Student: A tryptophan stands out on one helix of our target, a protein from Agrobacterium called Toxin, and the binder is a nanobody modelled against that face.

The target sequence, possibly a single domain, is: MRAYRLTPKAQIDLELIWDYTEKSWGVSQAEVYVQSIRKTLEGLADGSVISQSAEHIRKKYRKSLIGSHIIFFKENNNAVEVVRILHHRMDTSRL

The starting nanobody is: QVQLVESGGGLVQAGDSLTLSCAASGRIFFIMTFGWFRQHPGKEREFVASISGSGGSTYYADSVKGRFTISRDDVKNMVYLQMNSLKPEDTAVYYCAAAWLNSRTIEAEDVTYWGQGTQVTVSS

Structure prediction before any mutation:
């Protein structure tokens, strides 16, 4: 079974998502939302979650929608590398 | 940000038991994988044990399997390492570690947050 790993930028993205969700909706909702992101990452790693090509943005990139965010990642036979977790309305020109 | 603080280290005799504690401060405790690493004098940090997210699976280095038990308390934001049947070879600085990995073991390069370490010395 493949692992998943977050780049330093993706770790910061997730921390900011937690901070915003906690401030806006409280700890319980932040836990639910961030757990849904974690479950999606696990599903990307084991192949149970559908993803789409994002090669129009960057070579070898894939994307998957979860809630209000898009997970951008690369993958090989051993791992899923999460490069960013961005709000779906964010400008991706700087990926 | 997550801060990790180890405690419970000390000097013990071979065959004794010791419990290490790691207090995690910060808001994302429940989704991280936690682990313990140890560093023998003059060597690189080596993996000891890990426990994945809430209700998560545990994994152990072969050298400690059956003697050490990792656990977590999500209410207190604590990670524990119960060390039984201690040997002189277990003498090391033990580090609490946190990572975003969902894998069976943690590589040191994948660790996001490290504790300061706590010394365990096992005399014969």
């Amino acid at each position: 079974m493949r692992a998943y790993r977050l780049t330093p930028k993706a770790q910061i993205d997730l921390e900011l998502i937690w901070d915003y969700t906690e401030k806006s909706w409280g700890v319980s909702q932040a836990e639910v939302y961030v757990q849904s992101i974690r479950k999606t990452l696990e599903g990307l790693a084991d192949g149970s979650v559908i993803s789409q090509s994002a090669e129009h943005i960057r070579k070898k990139y894939r994307k998957s929608l979860i809630g209000s965010h898009i997970i951008f990642f690369k993958e090989n036979n051993n791992a899923v590398e999460v490069v960013r977790i961005l709000h779906h309305r964010m400008d991706t020109s700087r990926l | 940000q997550v801060q990790l603080v180890e405690s419970g280290g000390g000097l013990v005799q071979a065959g004794d038991s010791l419990t290490l504690s790691c207090a995690a401060s910060g808001r994302i405790f429940f989704i991280m994988t936690f682990g313990w690493f140890r560093q023998h004098p003059g060597k690189e940090r080596e993996f000891v044990a890990s426990i994945s997210g809430s209700g998560g699976s545990t994994y152990y280095a072969d050298s400690v399997k059956g003697r050490f038990t990792i656990s977590r308390d999500d209410v207190k934001n604590m990670v524990y390492l119960q060390m039984n049947s201690l040997k002189p070879e277990d003498t090391a600085v033990y580090y609490c570690a946190a990572a975003w990995l969902n894998s069976r073991t943690i590589e040191a390069e994948d660790v996001t947050y490290w504790g300061q370490g706590t010394q365990v010395t096992v005399s014969s």

How do they meet?

Tutor: That tryptophan is the target's W18, and the binder's CDR1 loop gathers around it. CDR3 reaches the target strand containing Y4, R5 and L6, along with helical Q11, L14 and E15. Numbering runs sequentially along each chain, not by an antibody scheme. All structures and changes in binding here are predictions, not measurements. Each candidate is compared with its parent, the best design up to that point.

Student: What does F30W do in CDR1?

Tutor: F30 rests against the target's W18, E31 and Q35. The mutation is computed to be roughly neutral, so the parent stays. Tryptophan gives up W18 but gains a backbone hydrogen bond with target R38, perhaps an even trade.

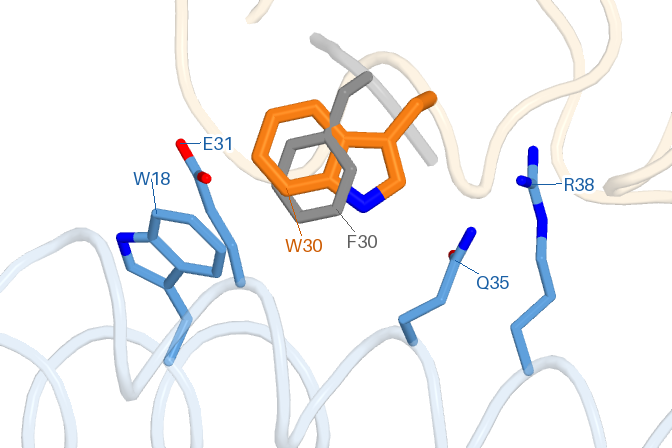
F30W is shown near target W18, E31, Q35 and R38, with the old side chain gray, the new one orange and target residues blue. Throughout, dashed lines are the polar contacts of just the one model drawn; some don't hold up in repeat predictions, and the text doesn't count them.

Student: And I28E/N102R?

Tutor: I28 in CDR1 touches target W18, while N102 in CDR3 touches target Y4 and E42. The pair is expected to hurt and is dropped. Neither new residue can be placed reliably, so contacts offer no explanation, and either mutation could be responsible.

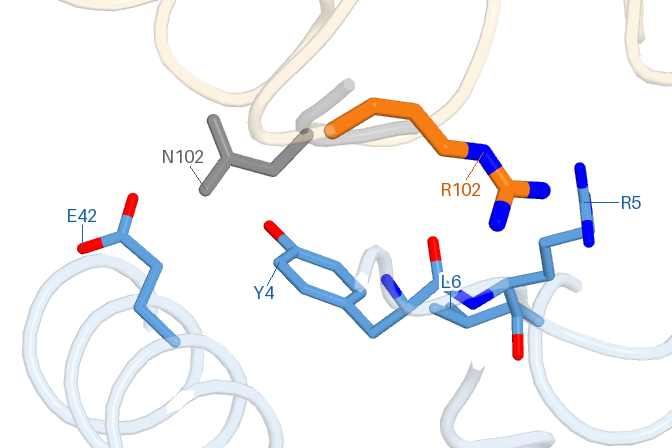
N102R is overlaid on the parent's pose beside target Y4, R5, L6 and E42.

Student: What about L101I in CDR3?

Tutor: L101 lies against target R5. This candidate is predicted to bind more tightly and becomes the parent. Isoleucine keeps that contact, while binder N102 gains a backbone-to-backbone hydrogen bond with target Y4, and S54 in CDR2 bonds to target R38. Beta-branched residues favor extended backbones, which may help the loop pair with the target strand.

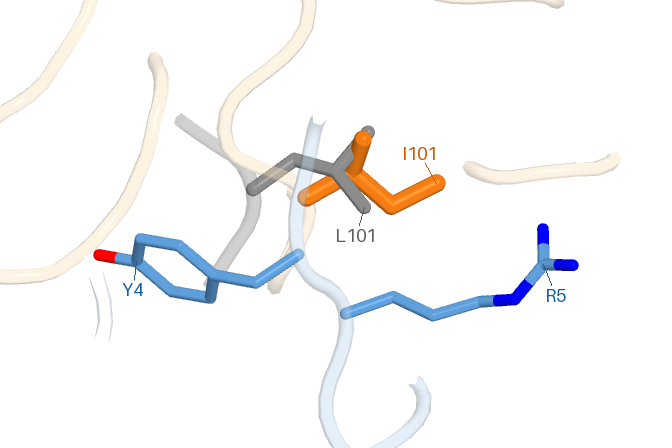
L101I appears with target Y4 and R5.

Student: How does I28L/W100Y fare?

Tutor: In this parent, I28 contacts target L14 and W18. W100 in CDR3 sits against target L6, Q11 and L14, hydrogen bonding to Q11 and pairing backbones with L6. The combination is computed to be favorable and is carried forward. L28 additionally reaches target E15 and V34, while Y100 keeps the packing and backbone pairing but bonds to E15 instead of Q11. Broader packing, the new hydroxyl bond or both could account for the gain.

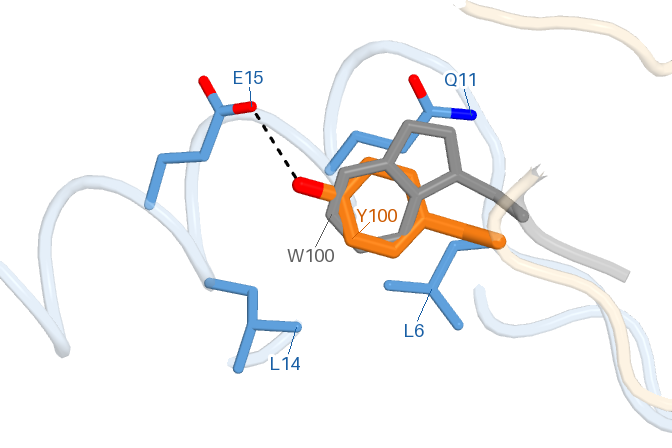
W100Y is drawn among target L6, Q11, L14 and E15.

Student: What happens with N102S?

Tutor: N102 touches target A3 and Y4, and bonds to the Y4 backbone through both its main chain and its side chain. Serine is predicted to stabilize the complex, so it stays. It preserves those bonds while leaving A3, and binder T112 now leans on target Q11. A smaller polar group may fit the strand edge more comfortably.

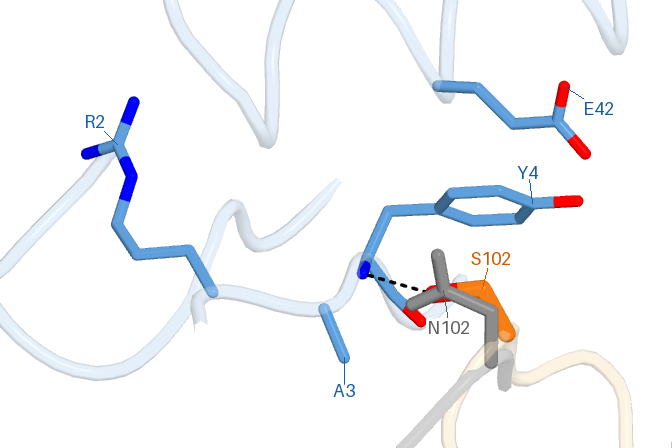
N102S is shown beside target R2, A3, Y4 and E42.

Student: And I31A in CDR1?

Tutor: Here I31 lies along target R38. The mutation is computed to be unfavorable, and isoleucine remains. Alanine only grazes R38, and binder Y100 loses its packing against target E15. A methyl group is probably too short to fill this space.

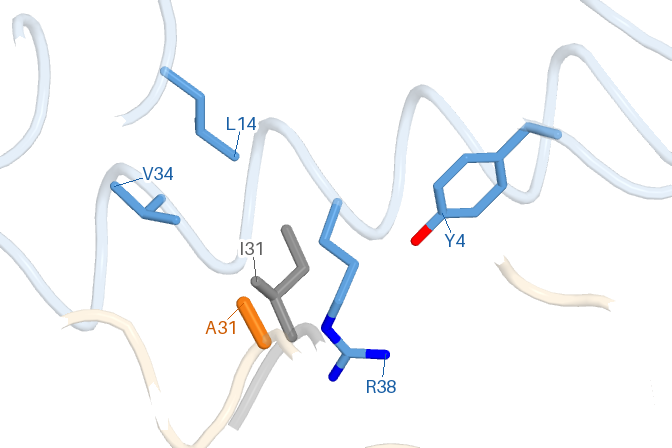
I31A appears with target Y4, L14, V34 and R38.

Student: What comes of I101Y/S102V?

Tutor: I101 touches target R5, and S102 bonds to target Y4. This candidate is predicted to bind far more weakly and is set aside. Tyrosine still meets R5, and valine keeps the backbone pairing, but serine's side-chain bond disappears. CDR1 also loses contacts with target V34 and R38. The missing hydroxyl is a suspect, though this pair cannot separate the two mutations.

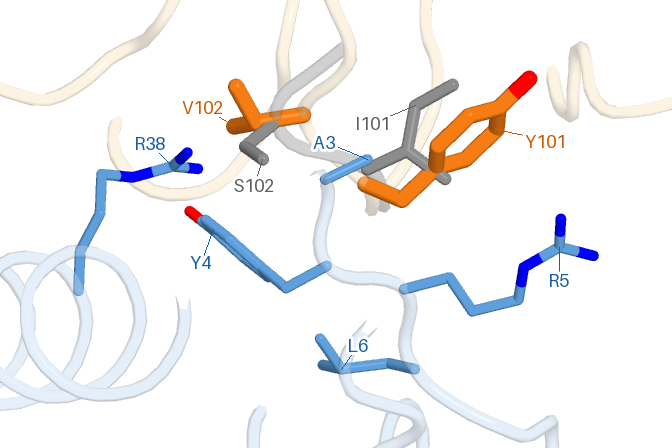
I101Y/S102V is drawn with target A3, Y4, R5, L6 and R38.

Student: How about L28I/M32L/G56D/S102N, across all three loops?

Tutor: L28 contacts target E15, W18 and V34, and S102 holds target Y4. Neither M32 in CDR1 nor G56 in CDR2 has a lasting partner. The set is predicted to destabilize the complex greatly, leaving the parent unchanged. I28 reaches only W18, and N102 lacks the side-chain bond here. Binder Y100 and T112 also lose some packing, although I31 gains target L14. Undoing two earlier substitutions plausibly costs something, but the other mutations may contribute.

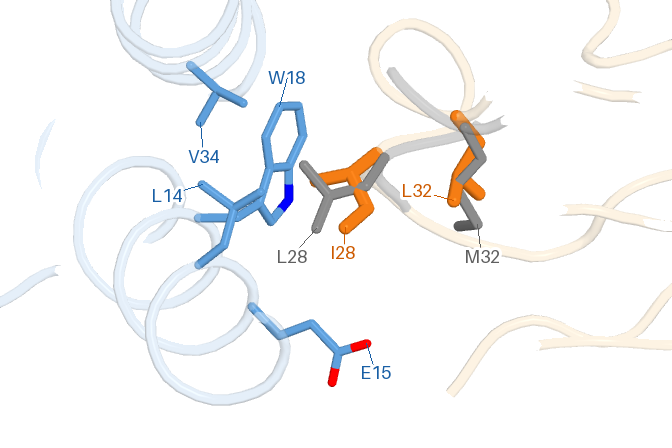
L28I/M32L is shown with target L14, E15, W18 and V34.

Student: What does R27P/T112S do?

Tutor: R27 in CDR1 lies on target W18 and forms a salt bridge with D19. T112 in CDR3 touches target Q11 and hydrogen bonds to it. The pair is expected to help, and both enter the parent. Proline retains W18 without the salt bridge, serine retains just the hydrogen bond, and binder L28 slips off target V34. Those losses do not explain a gain, though proline might usefully stiffen CDR1.

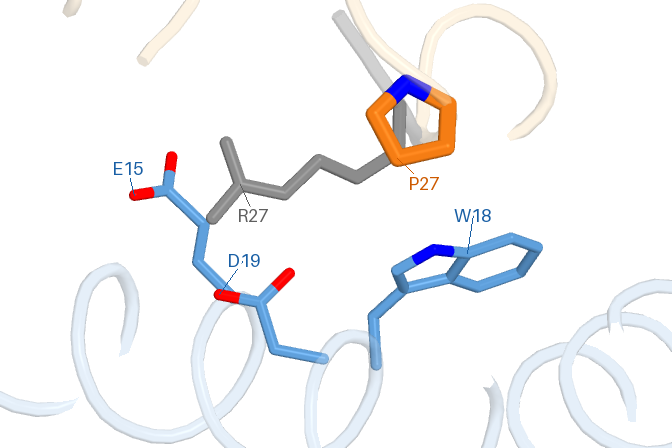
R27P appears beside target E15, W18 and D19.

Student: And G53A/S102F?

Tutor: G53 in CDR2 just brushes target R38, while S102 bonds to target Y4. The combination is computed to be strongly unfavorable and is not kept. Alanine still brushes R38. Phenylalanine contacts target M1 and Y4 but cannot make serine's side-chain bond, and binder S54 loses its bond to target E42. Added nonpolar contact seems a poor substitute for these polar links.

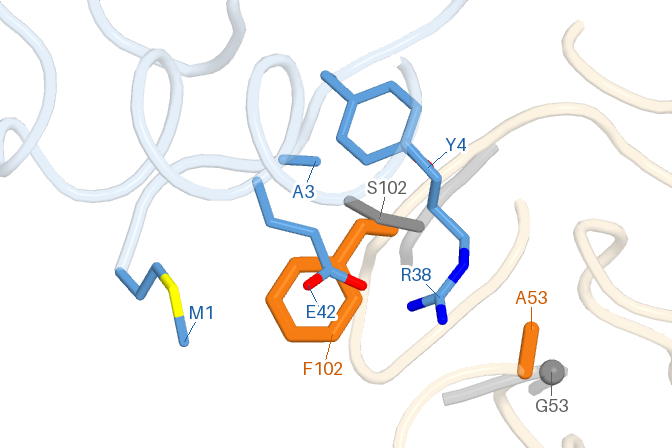
G53A/S102F is drawn with target M1, A3, Y4, R38 and E42.

Student: What about G53A alone?

Tutor: Glycine again starts with only that glancing contact at target R38. Predicted binding is essentially unchanged, and the parent stands. Alanine makes no persistent contact with the target. Its neutrality here points to S102F as the likely problem in the previous pair.

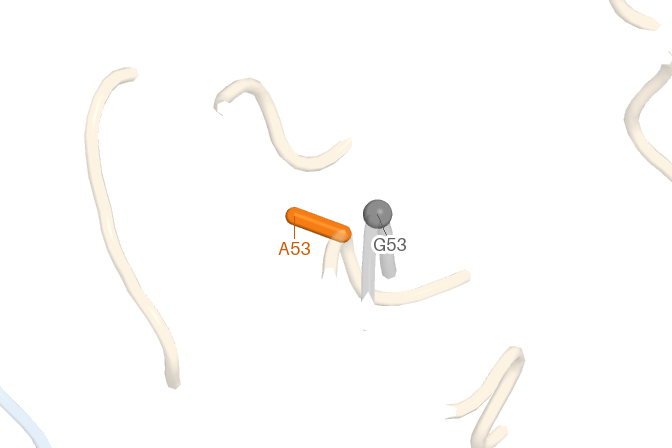
G53A is shown with no target residue near enough to draw.

Student: How does Y100N/I101F turn out?

Tutor: Y100 nestles among target L6, Q11, L14 and E15, and I101 meets target R5. The pair is expected to hurt badly and is discarded. The placement of both new residues is uncertain. Removing the ring at 100 could leave a gap between strand and helix, but I101F may share the blame.

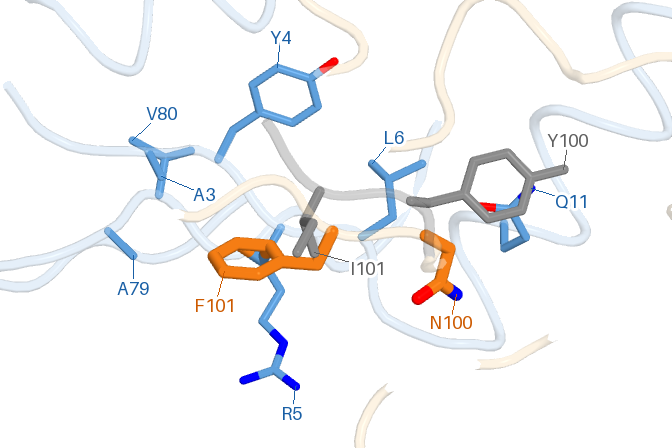
Y100N/I101F appears with target residues including Y4, R5, L6 and Q11.

Student: What is the effect of F30L?

Tutor: F30 now contacts target W18, V34 and Q35. With leucine, the candidate is predicted to bind much more weakly, so phenylalanine stays. L30 merely skims target E31 and Q35. Since tryptophan is tolerated in the starting design, this spot seems to need the reach of a broad aromatic ring.

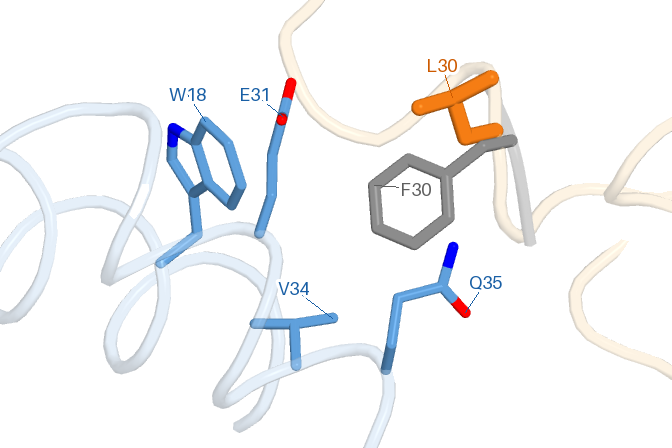
F30L is shown against target W18, E31, V34 and Q35.

Student: And S102V by itself?

Tutor: S102 touches target Y4 and bonds to its backbone through both main chain and hydroxyl. Valine is predicted to destabilize the complex severely and is rejected. The packing and main-chain bond survive, but the hydroxyl bond goes. That suggests a nonpolar group leaves the strand edge unsatisfied, which fits the phenylalanine result and could suffice to explain I101Y/S102V.

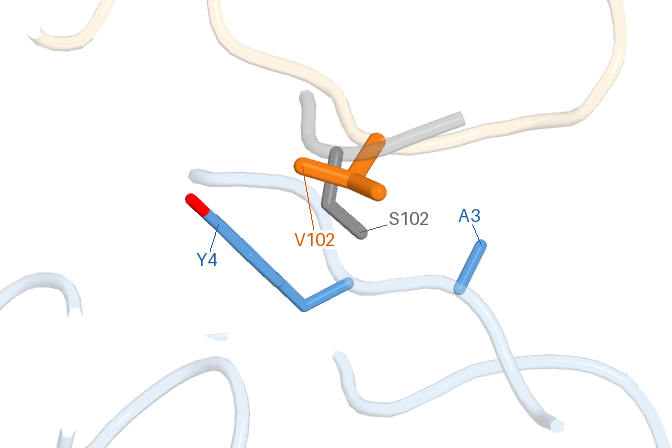
S102V is drawn beside target A3 and Y4.

Student: What happens with G26L/S52T/G53A/R104P?

Tutor: G26 in CDR1, S52 in CDR2 and R104 in CDR3 have no consistent target contacts, and G53 hardly reaches target R38. The set is computed to be favorable and becomes the parent. None of the new residues holds on to the target, although binder L28 regains target V34. The effect may come through loop shape, but no single mutation can be credited.

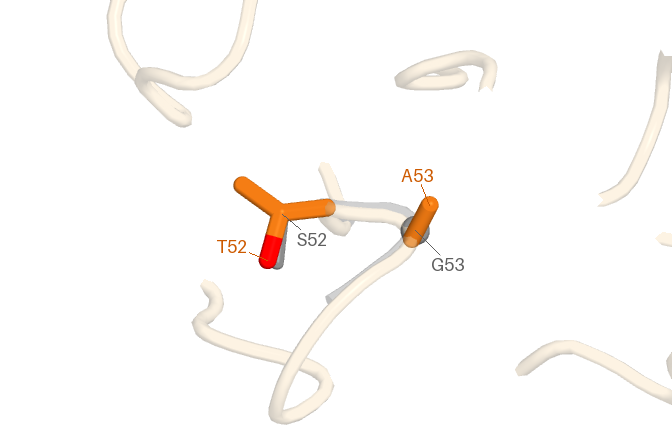
S52T/G53A is shown without target residues, as none lies close enough.

Student: What about Y100F/S103W in CDR3?

Tutor: Y100 sits against target L6, Q11, L14 and E15, with its hydroxyl bonded to E15, while S103 scarcely meets target A3. This candidate is predicted to bind more weakly and is not adopted. F100 loses E15 entirely, while W103 spreads over target A3, Y4 and R5. The lost bond may outweigh that new packing, or the bulky tryptophan may carry its own cost.

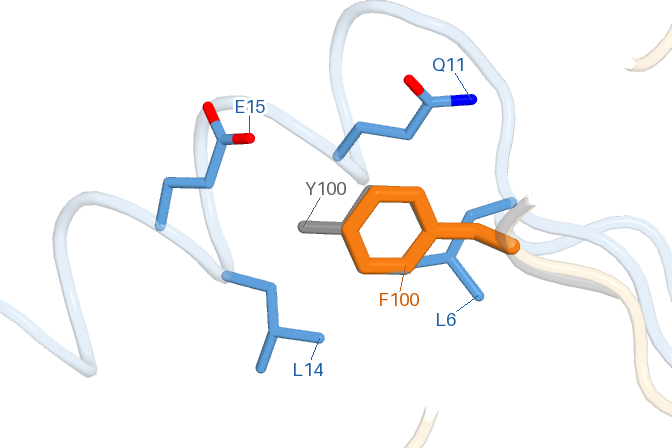
Y100F appears among target L6, Q11, L14 and E15.

Student: And S112N?

Tutor: S112 hydrogen bonds to target Q11. The mutation is expected to hurt considerably, so serine remains. Asparagine keeps a bond to Q11 and adds packing there, while binder L28 loses target V34. These contacts do not explain so large a drop, though the longer side chain might nudge the binder out of position.

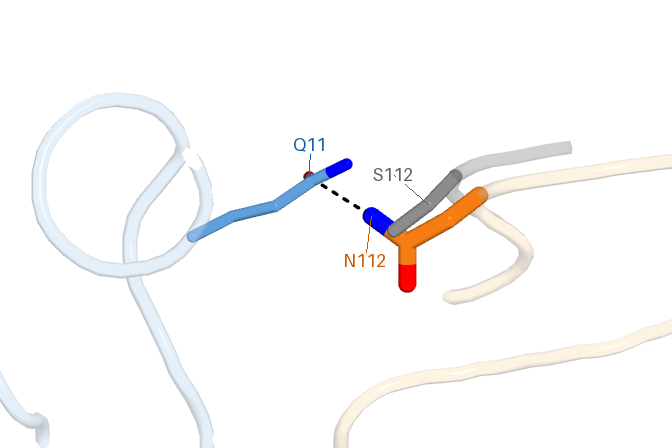
S112N is shown with target Q11.

Student: Which design comes out best overall?

Tutor: It carries G26L/R27P/I28L/S52T/G53A/W100Y/L101I/N102S/R104P/T112S. It is predicted to bind far more tightly than the start, and its interface is modelled with confidence.

Its sequence is: QVQLVESGGGLVQAGDSLTLSCAASLPLFFIMTFGWFRQHPGKEREFVASITASGGSTYYADSVKGRFTISRDDVKNMVYLQMNSLKPEDTAVYYCAAAYISSPTIEAEDVSYWGQGTQVTVSS

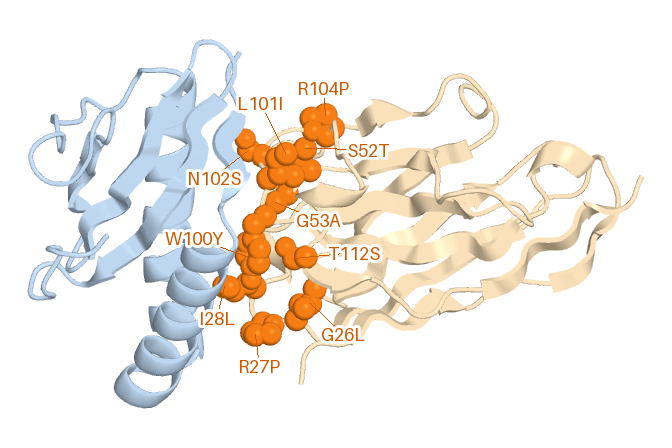
The whole final complex is shown with the target pale blue, the binder pale orange and side chains that differ from the start as orange spheres.

Student: So what does this target want from a binder?

Tutor: The predictions favor a CDR3 that pairs with the backbone of target Y4 and L6. Within that loop, they favor isoleucine at 101 against target R5 and a small hydrogen-bonding serine at 102. Tyrosine at 100 offers a ring for packing and a hydroxyl for target E15, although its evidence comes only from combined mutations.

On the helical face, they favor a nonpolar CDR1 over target L14, W18 and V34, with leucine at 28, an aromatic ring at 30 and isoleucine at 31. Proline at 27 fits without the original salt bridge. Polar links complete the modelled interface: binder S54 with target R38 and E42, binder D110 with target R5, binder S112 with target Q11, and binder Y113 with target E15.

The predictions argue against shrinking binder positions 30 or 31, putting valine or phenylalanine at 102, or using asparagine at 112. More tentatively, they also disfavor stripping position 100 of its ring or its hydroxyl.